# Recognition of a Knr4/Smi1-like domain by a minibinder

The target was a Knr4/Smi1-like domain-containing protein from Planctomycetota: MSFVDRLAKQWNLTDVSPDALVTADAIASFENRFALTLPNDVRAFYERFNGLLDMDNDLNRFWPIGELDTVPAIVEPYSGTPDYGGISSRLPHAERYFAFADHSIWVHVYAIRLAEHPDSNTSIVWIADGNTFDILADTFAGFWEMYLTSLDRVLVP

The starting design was an 85-residue minibinder: LSKNIKSTKEEKKELRELMTPRDKEVYKKAYEEGTKPKLPNPKEPFKPQNKKLAKILKKYYPEYVDENGKITHEDFADIMVEAAS

In silico complex, binder last:
Amino acid sequence: MSFVDRLAKQWNLTDVSPDALVTADAIASFENRFALTLPNDVRAFYERFNGLLDMDNDLNRFWPIGELDTVPAIVEPYSGTPDYGGISSRLPHAERYFAFADHSIWVHVYAIRLAEHPDSNTSIVWIADGNTFDILADTFAGFWEMYLTSLDRVLVP
Amino acid sequence: LSKNIKSTKEEKKELRELMTPRDKEVYKKAYEEGTKPKLPNPKEPFKPQNKKLAKILKKYYPEYVDENGKITHEDFADIMVEAAS
Repeated sequence: MSFVDRLAKQWNLTDVSPDALVTADAIASFENRFALTLPNDVRAFYERFNGLLDMDNDLNRFWPIGELDTVPAIVEPYSGTPDYGGISSRLPHAERYFAFADHSIWVHVYAIRLAEHPDSNTSIVWIADGNTFDILADTFAGFWEMYLTSLDRVLVP
Repeated sequence: LSKNIKSTKEEKKELRELMTPRDKEVYKKAYEEGTKPKLPNPKEPFKPQNKKLAKILKKYYPEYVDENGKITHEDFADIMVEAAS
């Protein structure tokens, strides 16, 4: 059973499918905007889901692909509590990380490193504020495996 | 601001049980500093999948939940900040 099938089961979405043309257009728009090709596991997730904005059981929101943007563009400017200012100078290659999720309304966020080529190394990072981050996984599928089997490590790394 | 919401001790206890230790620290800091999270889409509603949270919101915060079970991001954040105080 693929990780997307397991997520669909956990999220009670096994009988819900996105419009394939809408999904393909959203993915193509993201790839064109950022001049990259998604890895297969990332593509498979967004072909199956357009995010999960109605929080999961653990207060996480997973954003639609059209709302993803780089850490410097959307995370760095976030101020208040927590304050994410300064994260672009601490996270190596911050401009290659795309925020895709938040926990409990921006108490922390998750981002994925995406390079131009889909065979390039990926990385999933947990970002708690402008000074604090941790690497959770080497692939998007690896992040979802951790989410499905060891969620405490995703919430509190 | 989040200080306009008044929660009973029991309501706070139930909400705190849904929070990680870091959630509590962040929300408590927001309360103590009087700072409101600067949310990108504060008026956007969502419907929580967490059934315990949905029941708490409907039972104790019905004025913030619409007929479809949705609450705005800013109202939810305000409730959580108050609960962590």

The site consisted mostly of target loops, notably Leu52 to Leu59, Tyr78 to Pro82 and Ser104 to Trp106, bordered by strand residues such as Arg61, His103 and Val107. The binder met it with its second and fourth helices and a long loop.

All structures and binding effects described here were computed, and none was measured in a laboratory. Each variant was compared with the parent sequence, the best binder design up to that point, and its substitutions were kept only if predicted binding improved.

## Alanine 30 to glycine, lysine 47 to arginine

Predicted binding was reduced with Gly30 and Arg47. In the binder's second helix, Ala30 had rested against target Thr81, which glycine hardly reached. Loop position 47 kept its backbone hydrogen bond to target Asp54. The lost methyl group and glycine's poor helix propensity were plausible causes, although neither substitution was tested alone.

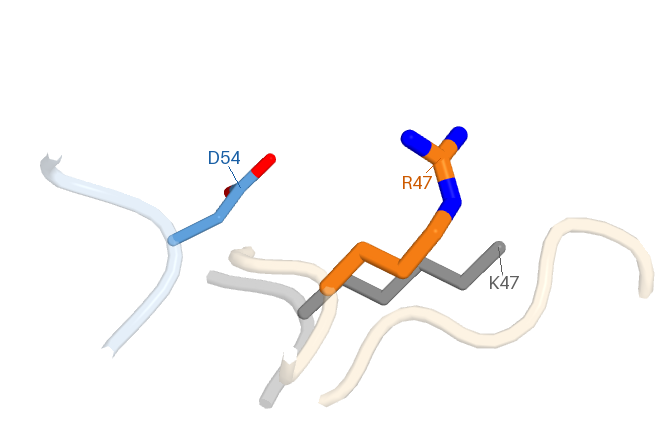
Lysine 47 to arginine beside target Asp54, with the old side chain gray, the new one orange and target residues blue. Only one of the repeated predictions is pictured each time, with dashes for its possible hydrogen bonds; the text goes by what most predictions agree on, which may be fewer bonds.

## Valine 26 to threonine, glutamine 49 to serine

This pair left predicted binding essentially unchanged. In the second helix, Thr26 retained valine's contacts with target Thr81 and Val107 but lost Pro82. In the loop, Ser49 exchanged glutamine's packing against target Asp56 for hydrogen bonds to the backbone of Asp54 and Met55. Gains and losses may have cancelled.

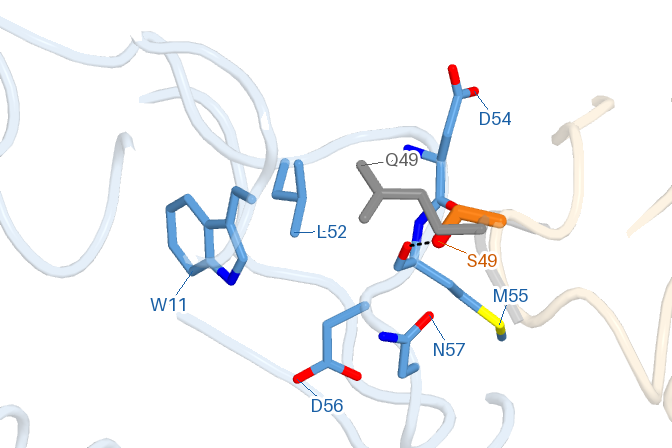
Glutamine 49 to serine near target Asp54, Met55 and Asp56.

## Leucine 18 to lysine, arginine 22 to glutamate

With Lys18 and Glu22, the modelled interaction became much weaker, and the binder could not be placed reliably. Leu18 had only grazed target Leu59, but Arg22 had lain against target Trp126 and Ala128, hydrogen-bonding to the latter's backbone. Glutamate could not donate that bond and may have been repelled by target Asp129, though Lys18 could also have contributed.

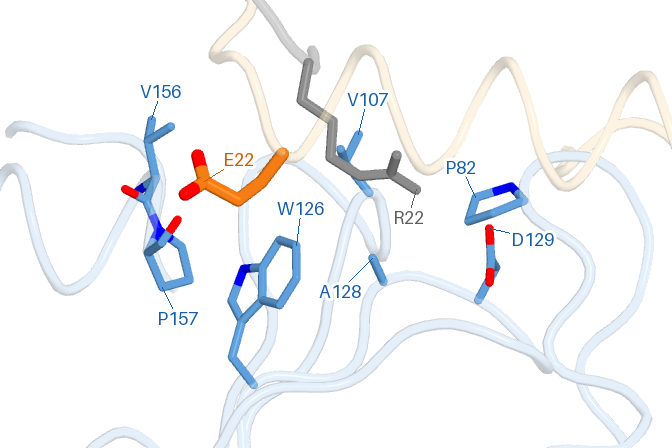
Arginine 22 to glutamate, overlaid on the parent's pose near target Trp126, Ala128 and Asp129.

## Leucine 18 to proline, methionine 80 to isoleucine

Predicted binding fell sharply for this variant. Pro18 moved against target Leu59, while Ile80 lost methionine's marginal contact with target Leu59 and Ser104. The binder shifted, and its Tyr27 lost a hydrogen bond to target Ser104. Both substitutions lay in helices, so distortion by proline or the branched isoleucine may have displaced the binding face.

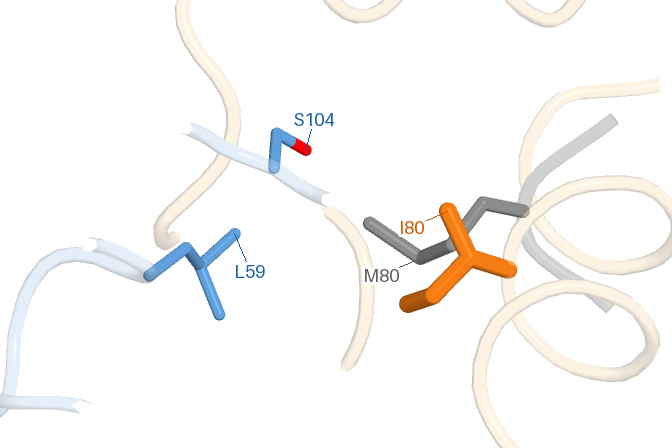
Methionine 80 to isoleucine near target Leu59 and Ser104.

## Proline 40 to lysine, phenylalanine 76 to leucine

The modelled interaction held about steady with Lys40 and Leu76. The loop lost proline's contacts with target Tyr78 and Trp106, while Leu76 in the fourth helix covered target Met55 and Ile105 as phenylalanine had. A new contact between binder Ala77 and target Ile105 may have offered some compensation.

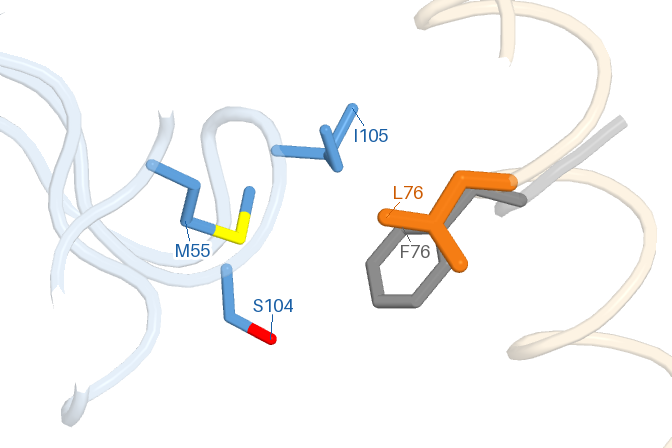
Phenylalanine 76 to leucine beside target Met55 and Ile105.

## Glutamine 49 to phenylalanine

Phe49 alone made no appreciable difference to predicted binding. Glutamine had touched target Asp56, whereas phenylalanine also reached Trp11 and Met55 and formed a main-chain hydrogen bond with Met55. The contacts did not explain why this broader fit brought no gain.

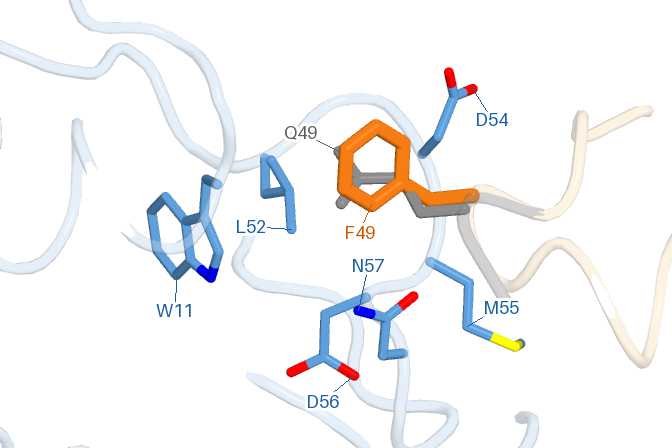
Glutamine 49 to phenylalanine near target Trp11, Met55 and Asp56.

## Aspartate 23 to phenylalanine

Phe23 weakened the modelled interaction. Aspartate, in the second helix, had hydrogen-bonded to target His103. The ring instead lay against target Ser104 and Val107, and binder Tyr27 lost a hydrogen bond to Ser104. A rigid aromatic group may have crowded this part of the interface.

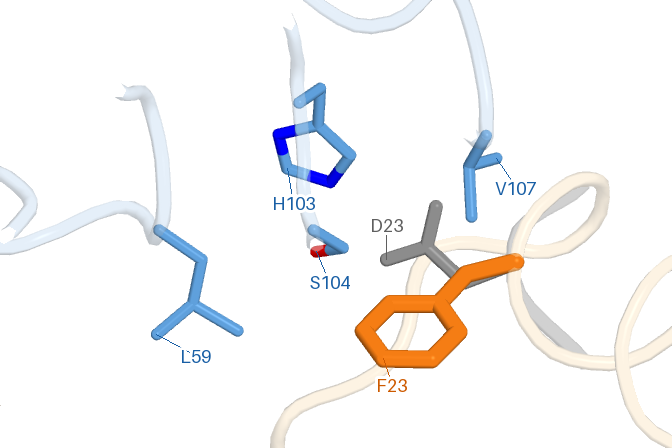
Aspartate 23 to phenylalanine among target His103, Ser104 and Val107.

## Leucine 39 to phenylalanine, leucine 53 to lysine

Together these substitutions reduced predicted binding. Phe39 in the loop met target Ile105 as leucine had, and Lys53 in the third helix drew closer to target Leu59. Elsewhere, binder Thr20 lost target Val156, and binder Phe76 traded target Met55 for Leu59. Added bulk or a charge beside a hydrophobic residue could have unsettled the fit.

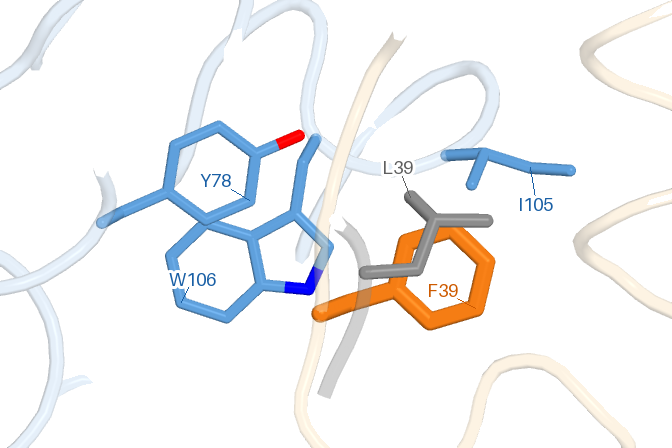
Leucine 39 to phenylalanine near target Tyr78, Ile105 and Trp106.

## Aspartate 23 to tyrosine

Predicted binding was greatly reduced by Tyr23. It gave up aspartate's hydrogen bond to target His103 and packed only against Val107. As with phenylalanine, the ring seemed poorly accommodated, and the added hydroxyl found no hydrogen-bond partner on the target.

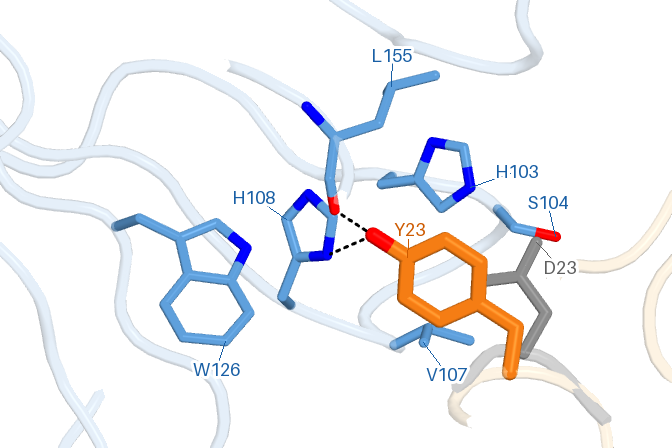
Aspartate 23 to tyrosine near target His103, Ser104 and Val107.

## Glutamine 49 to lysine, phenylalanine 76 to alanine

Lys49 and Ala76 left predicted binding much as before. Position 49 moved its contact from target Asp56 to Asp54, while Ala76 lost target Met55 and scarcely reached Ile105. Lysine may have suited the acidic loop enough to offset this, or the ring at 76 may have mattered less than its contacts implied.

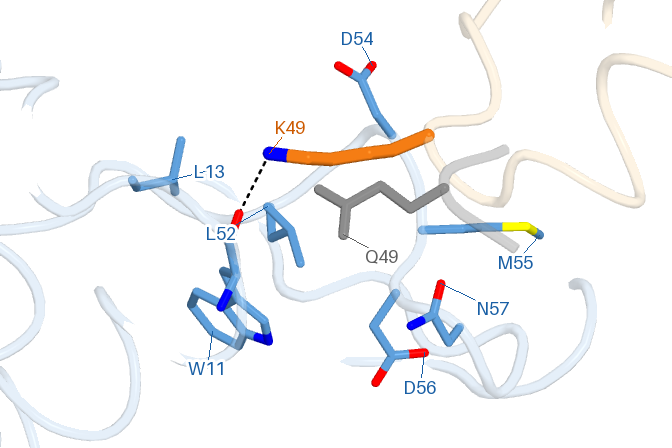
Glutamine 49 to lysine near target Asp54, Met55 and Asp56.

## Aspartate 23 to methionine

The modelled interaction grew stronger with Met23, which entered the parent sequence. In place of aspartate's hydrogen bond to target His103, methionine nestled among target Leu59, His103, Ser104 and Val107. Since both aromatic replacements had fared poorly, hydrophobicity alone was evidently insufficient. A slender, flexible chain probably fitted where rings could not.

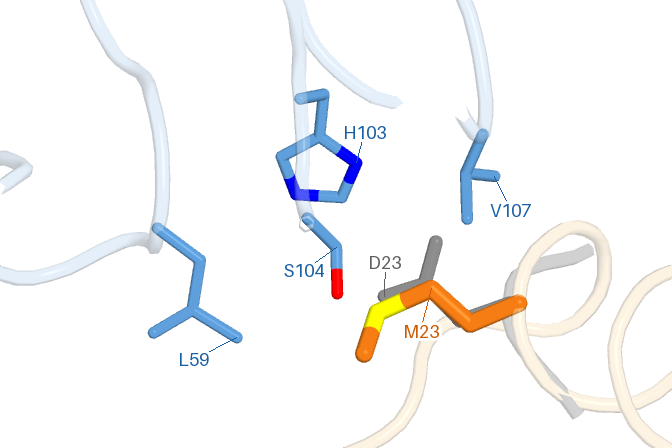
Aspartate 23 to methionine among target Leu59, His103, Ser104 and Val107.

## Tyrosine 27 to histidine, glutamine 49 to aspartate

This combination severely weakened the modelled interaction, leaving no dependable placement of the binder. Tyr27 had hydrogen-bonded to target Ser104, including its backbone, and leaned on Val107, while Gln49 in this parent touched target Met55. The shorter histidine may have failed to reach Ser104, and Asp49 may have been repelled by target Asp54 and Asp56.

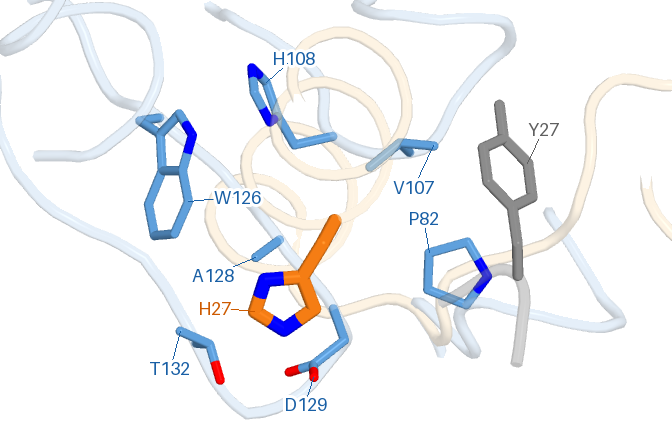
Tyrosine 27 to histidine, overlaid on the parent's pose near target Pro82, Val107 and His108.

## Proline 48 to isoleucine

Predicted binding was about the same with Ile48. Proline had only brushed target Asp54, and isoleucine made no lasting contact with the target. This loop position appeared to be peripheral.

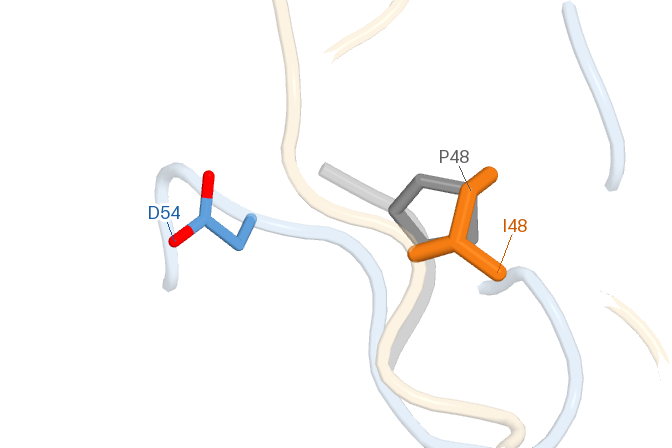
Proline 48 to isoleucine near target Asp54.

## Glutamate 44 to aspartate, phenylalanine 46 to aspartate

The two aspartates caused a large drop in predicted binding, and the binder's position became uncertain. Glu44 had lain at the fringe of target Leu53 and Arg61, whereas Phe46 had covered target Met55. Replacing that hydrophobic contact with a negative charge near target Asp54 was the likelier cause, though it was not isolated.

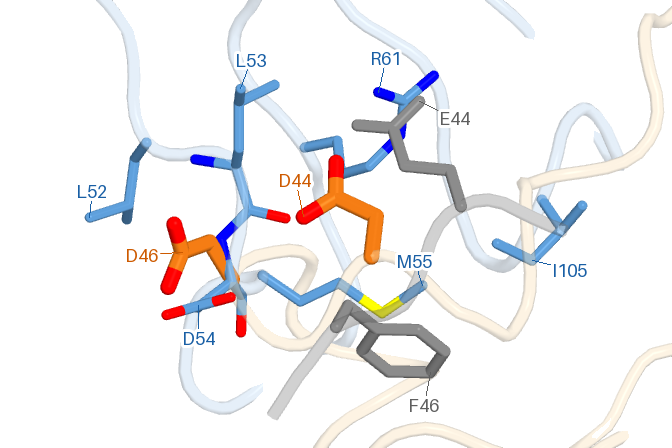
Glutamate 44 and phenylalanine 46 to aspartate, overlaid on the parent's pose near target Asp54, Met55 and Arg61.

## Arginine 22 to phenylalanine, asparagine 50 to threonine

Phe22 and Thr50 made the modelled interaction far weaker. In this parent, Arg22 had formed a salt bridge with target Asp129 and a hydrogen bond to the Ala128 backbone, and Asn50 had hydrogen-bonded to the backbone of target Asn57. The variant adopted a different pose, with Phe22 just grazing target Ile105 and Thr50 disengaged. Either polar anchor may have been needed to orient the binder.

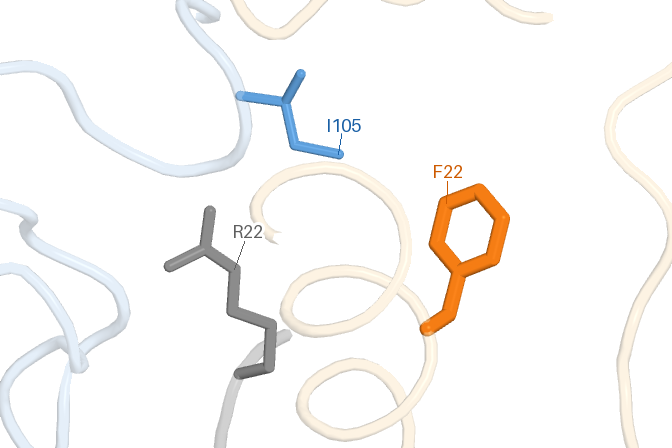
Arginine 22 to phenylalanine near target Ile105, with the old binder overlaid on the new pose.

## Glutamate 44 to arginine, glutamine 49 to phenylalanine

Predicted binding improved, and both Arg44 and Phe49 joined the parent sequence. Where glutamate had made little contact, Arg44 formed a salt bridge with target Glu67, despite the like charge of target Arg61 nearby. Phe49 replaced glutamine's packing against target Met55 with a main-chain hydrogen bond and lay against Asp56 and Asn57. Its earlier neutrality pointed toward Arg44 as the source of the gain, but that comparison had used a different parent.

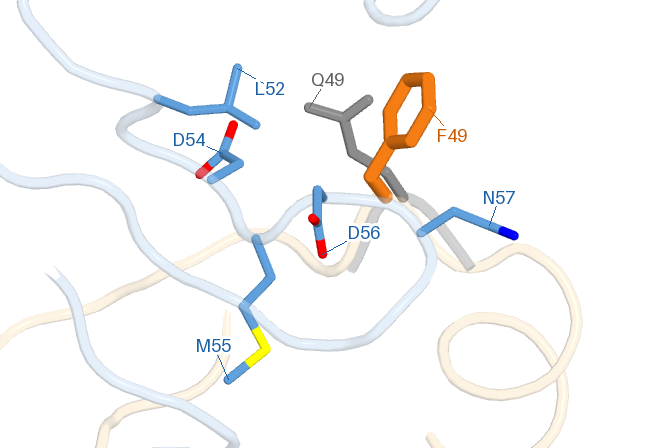
Glutamine 49 to phenylalanine beside target Met55, Asp56 and Asn57.

## Histidine 73 to phenylalanine

Placing Phe73 in the fourth helix reduced predicted binding. It kept histidine's contacts with target Arg61 and Ile105 and added Met55, so lost packing was no explanation. The smaller, polar histidine ring may have better suited a position beside a charged residue.

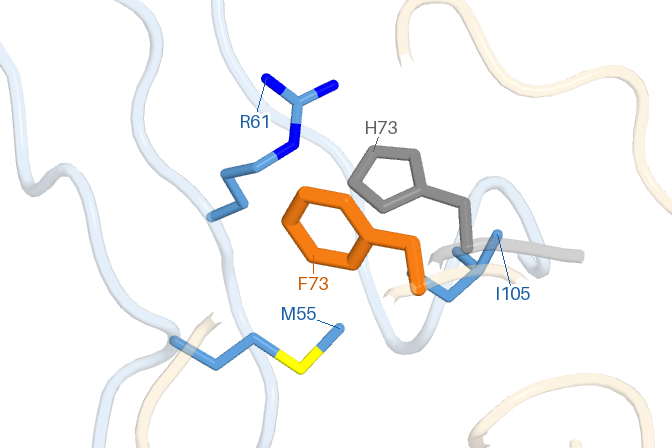
Histidine 73 to phenylalanine near target Met55, Arg61 and Ile105.

## Alanine 30 to valine, asparagine 41 to histidine

Val30 and His41 strengthened the modelled interaction and were both retained. Valine presented a larger nonpolar surface to target Thr81, while His41 lightly touched target Glu67, where asparagine had made no persistent contact. Binder Glu33 replaced Thr35 as the hydrogen-bond partner of Thr81, and binder Val26 and Pro37 gained contact with target Pro82 and Tyr78, respectively. A closer fit along this target loop was plausible, though neither substitution could be credited alone.

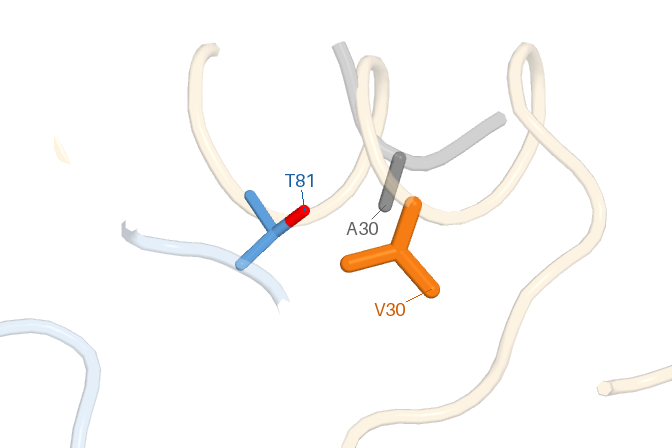
Alanine 30 to valine beside target Thr81.

## The final design

The best design carried Met23, Val30, His41, Arg44 and Phe49. Its predicted binding was far better than that of the starting design, and its interface was modelled with confidence.

Its sequence was: LSKNIKSTKEEKKELRELMTPRMKEVYKKVYEEGTKPKLPHPKRPFKPFNKKLAKILKKYYPEYVDENGKITHEDFADIMVEAAS

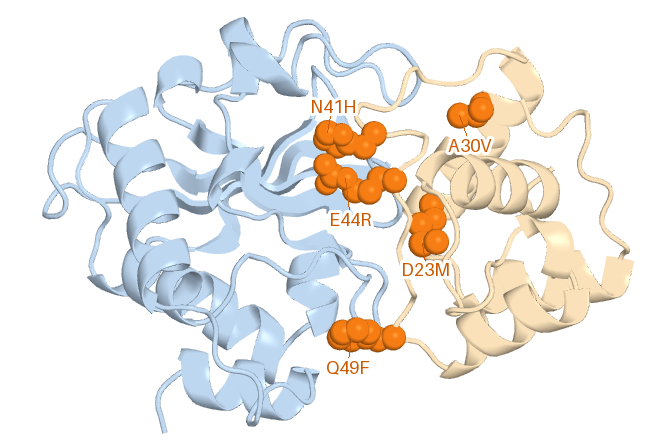
The final complex, with the target pale blue, the binder pale orange and side chains that differ from the start as orange spheres.

## What the target favored

On the binder's second helix, the predictions favored a flexible hydrophobic residue at 23, with methionine fitting among target Leu59, His103, Ser104 and Val107. Evidence from paired substitutions also supported keeping Arg22 against target Ala128 and Asp129, Tyr27 against target Ser104, and a compact nonpolar residue such as Val30 against target Thr81.

In the binder's loop, the favored arrangement placed a positive charge at 44 near target Glu67, a hydrophobic ring at 46 over target Met55, and Asn50 against the backbone of target Asn57, again on evidence from pairs. In the fourth helix, histidine was preferred to phenylalanine at 73. Positions 48, 49 and 76 tolerated varied side chains.

The predictions argued most directly against aromatic rings at 23. They also cautioned against acidic residues at 22, 46 or 49, which faced acidic parts of the target, and against glycine at 30 or proline at 18 within the binder's helices.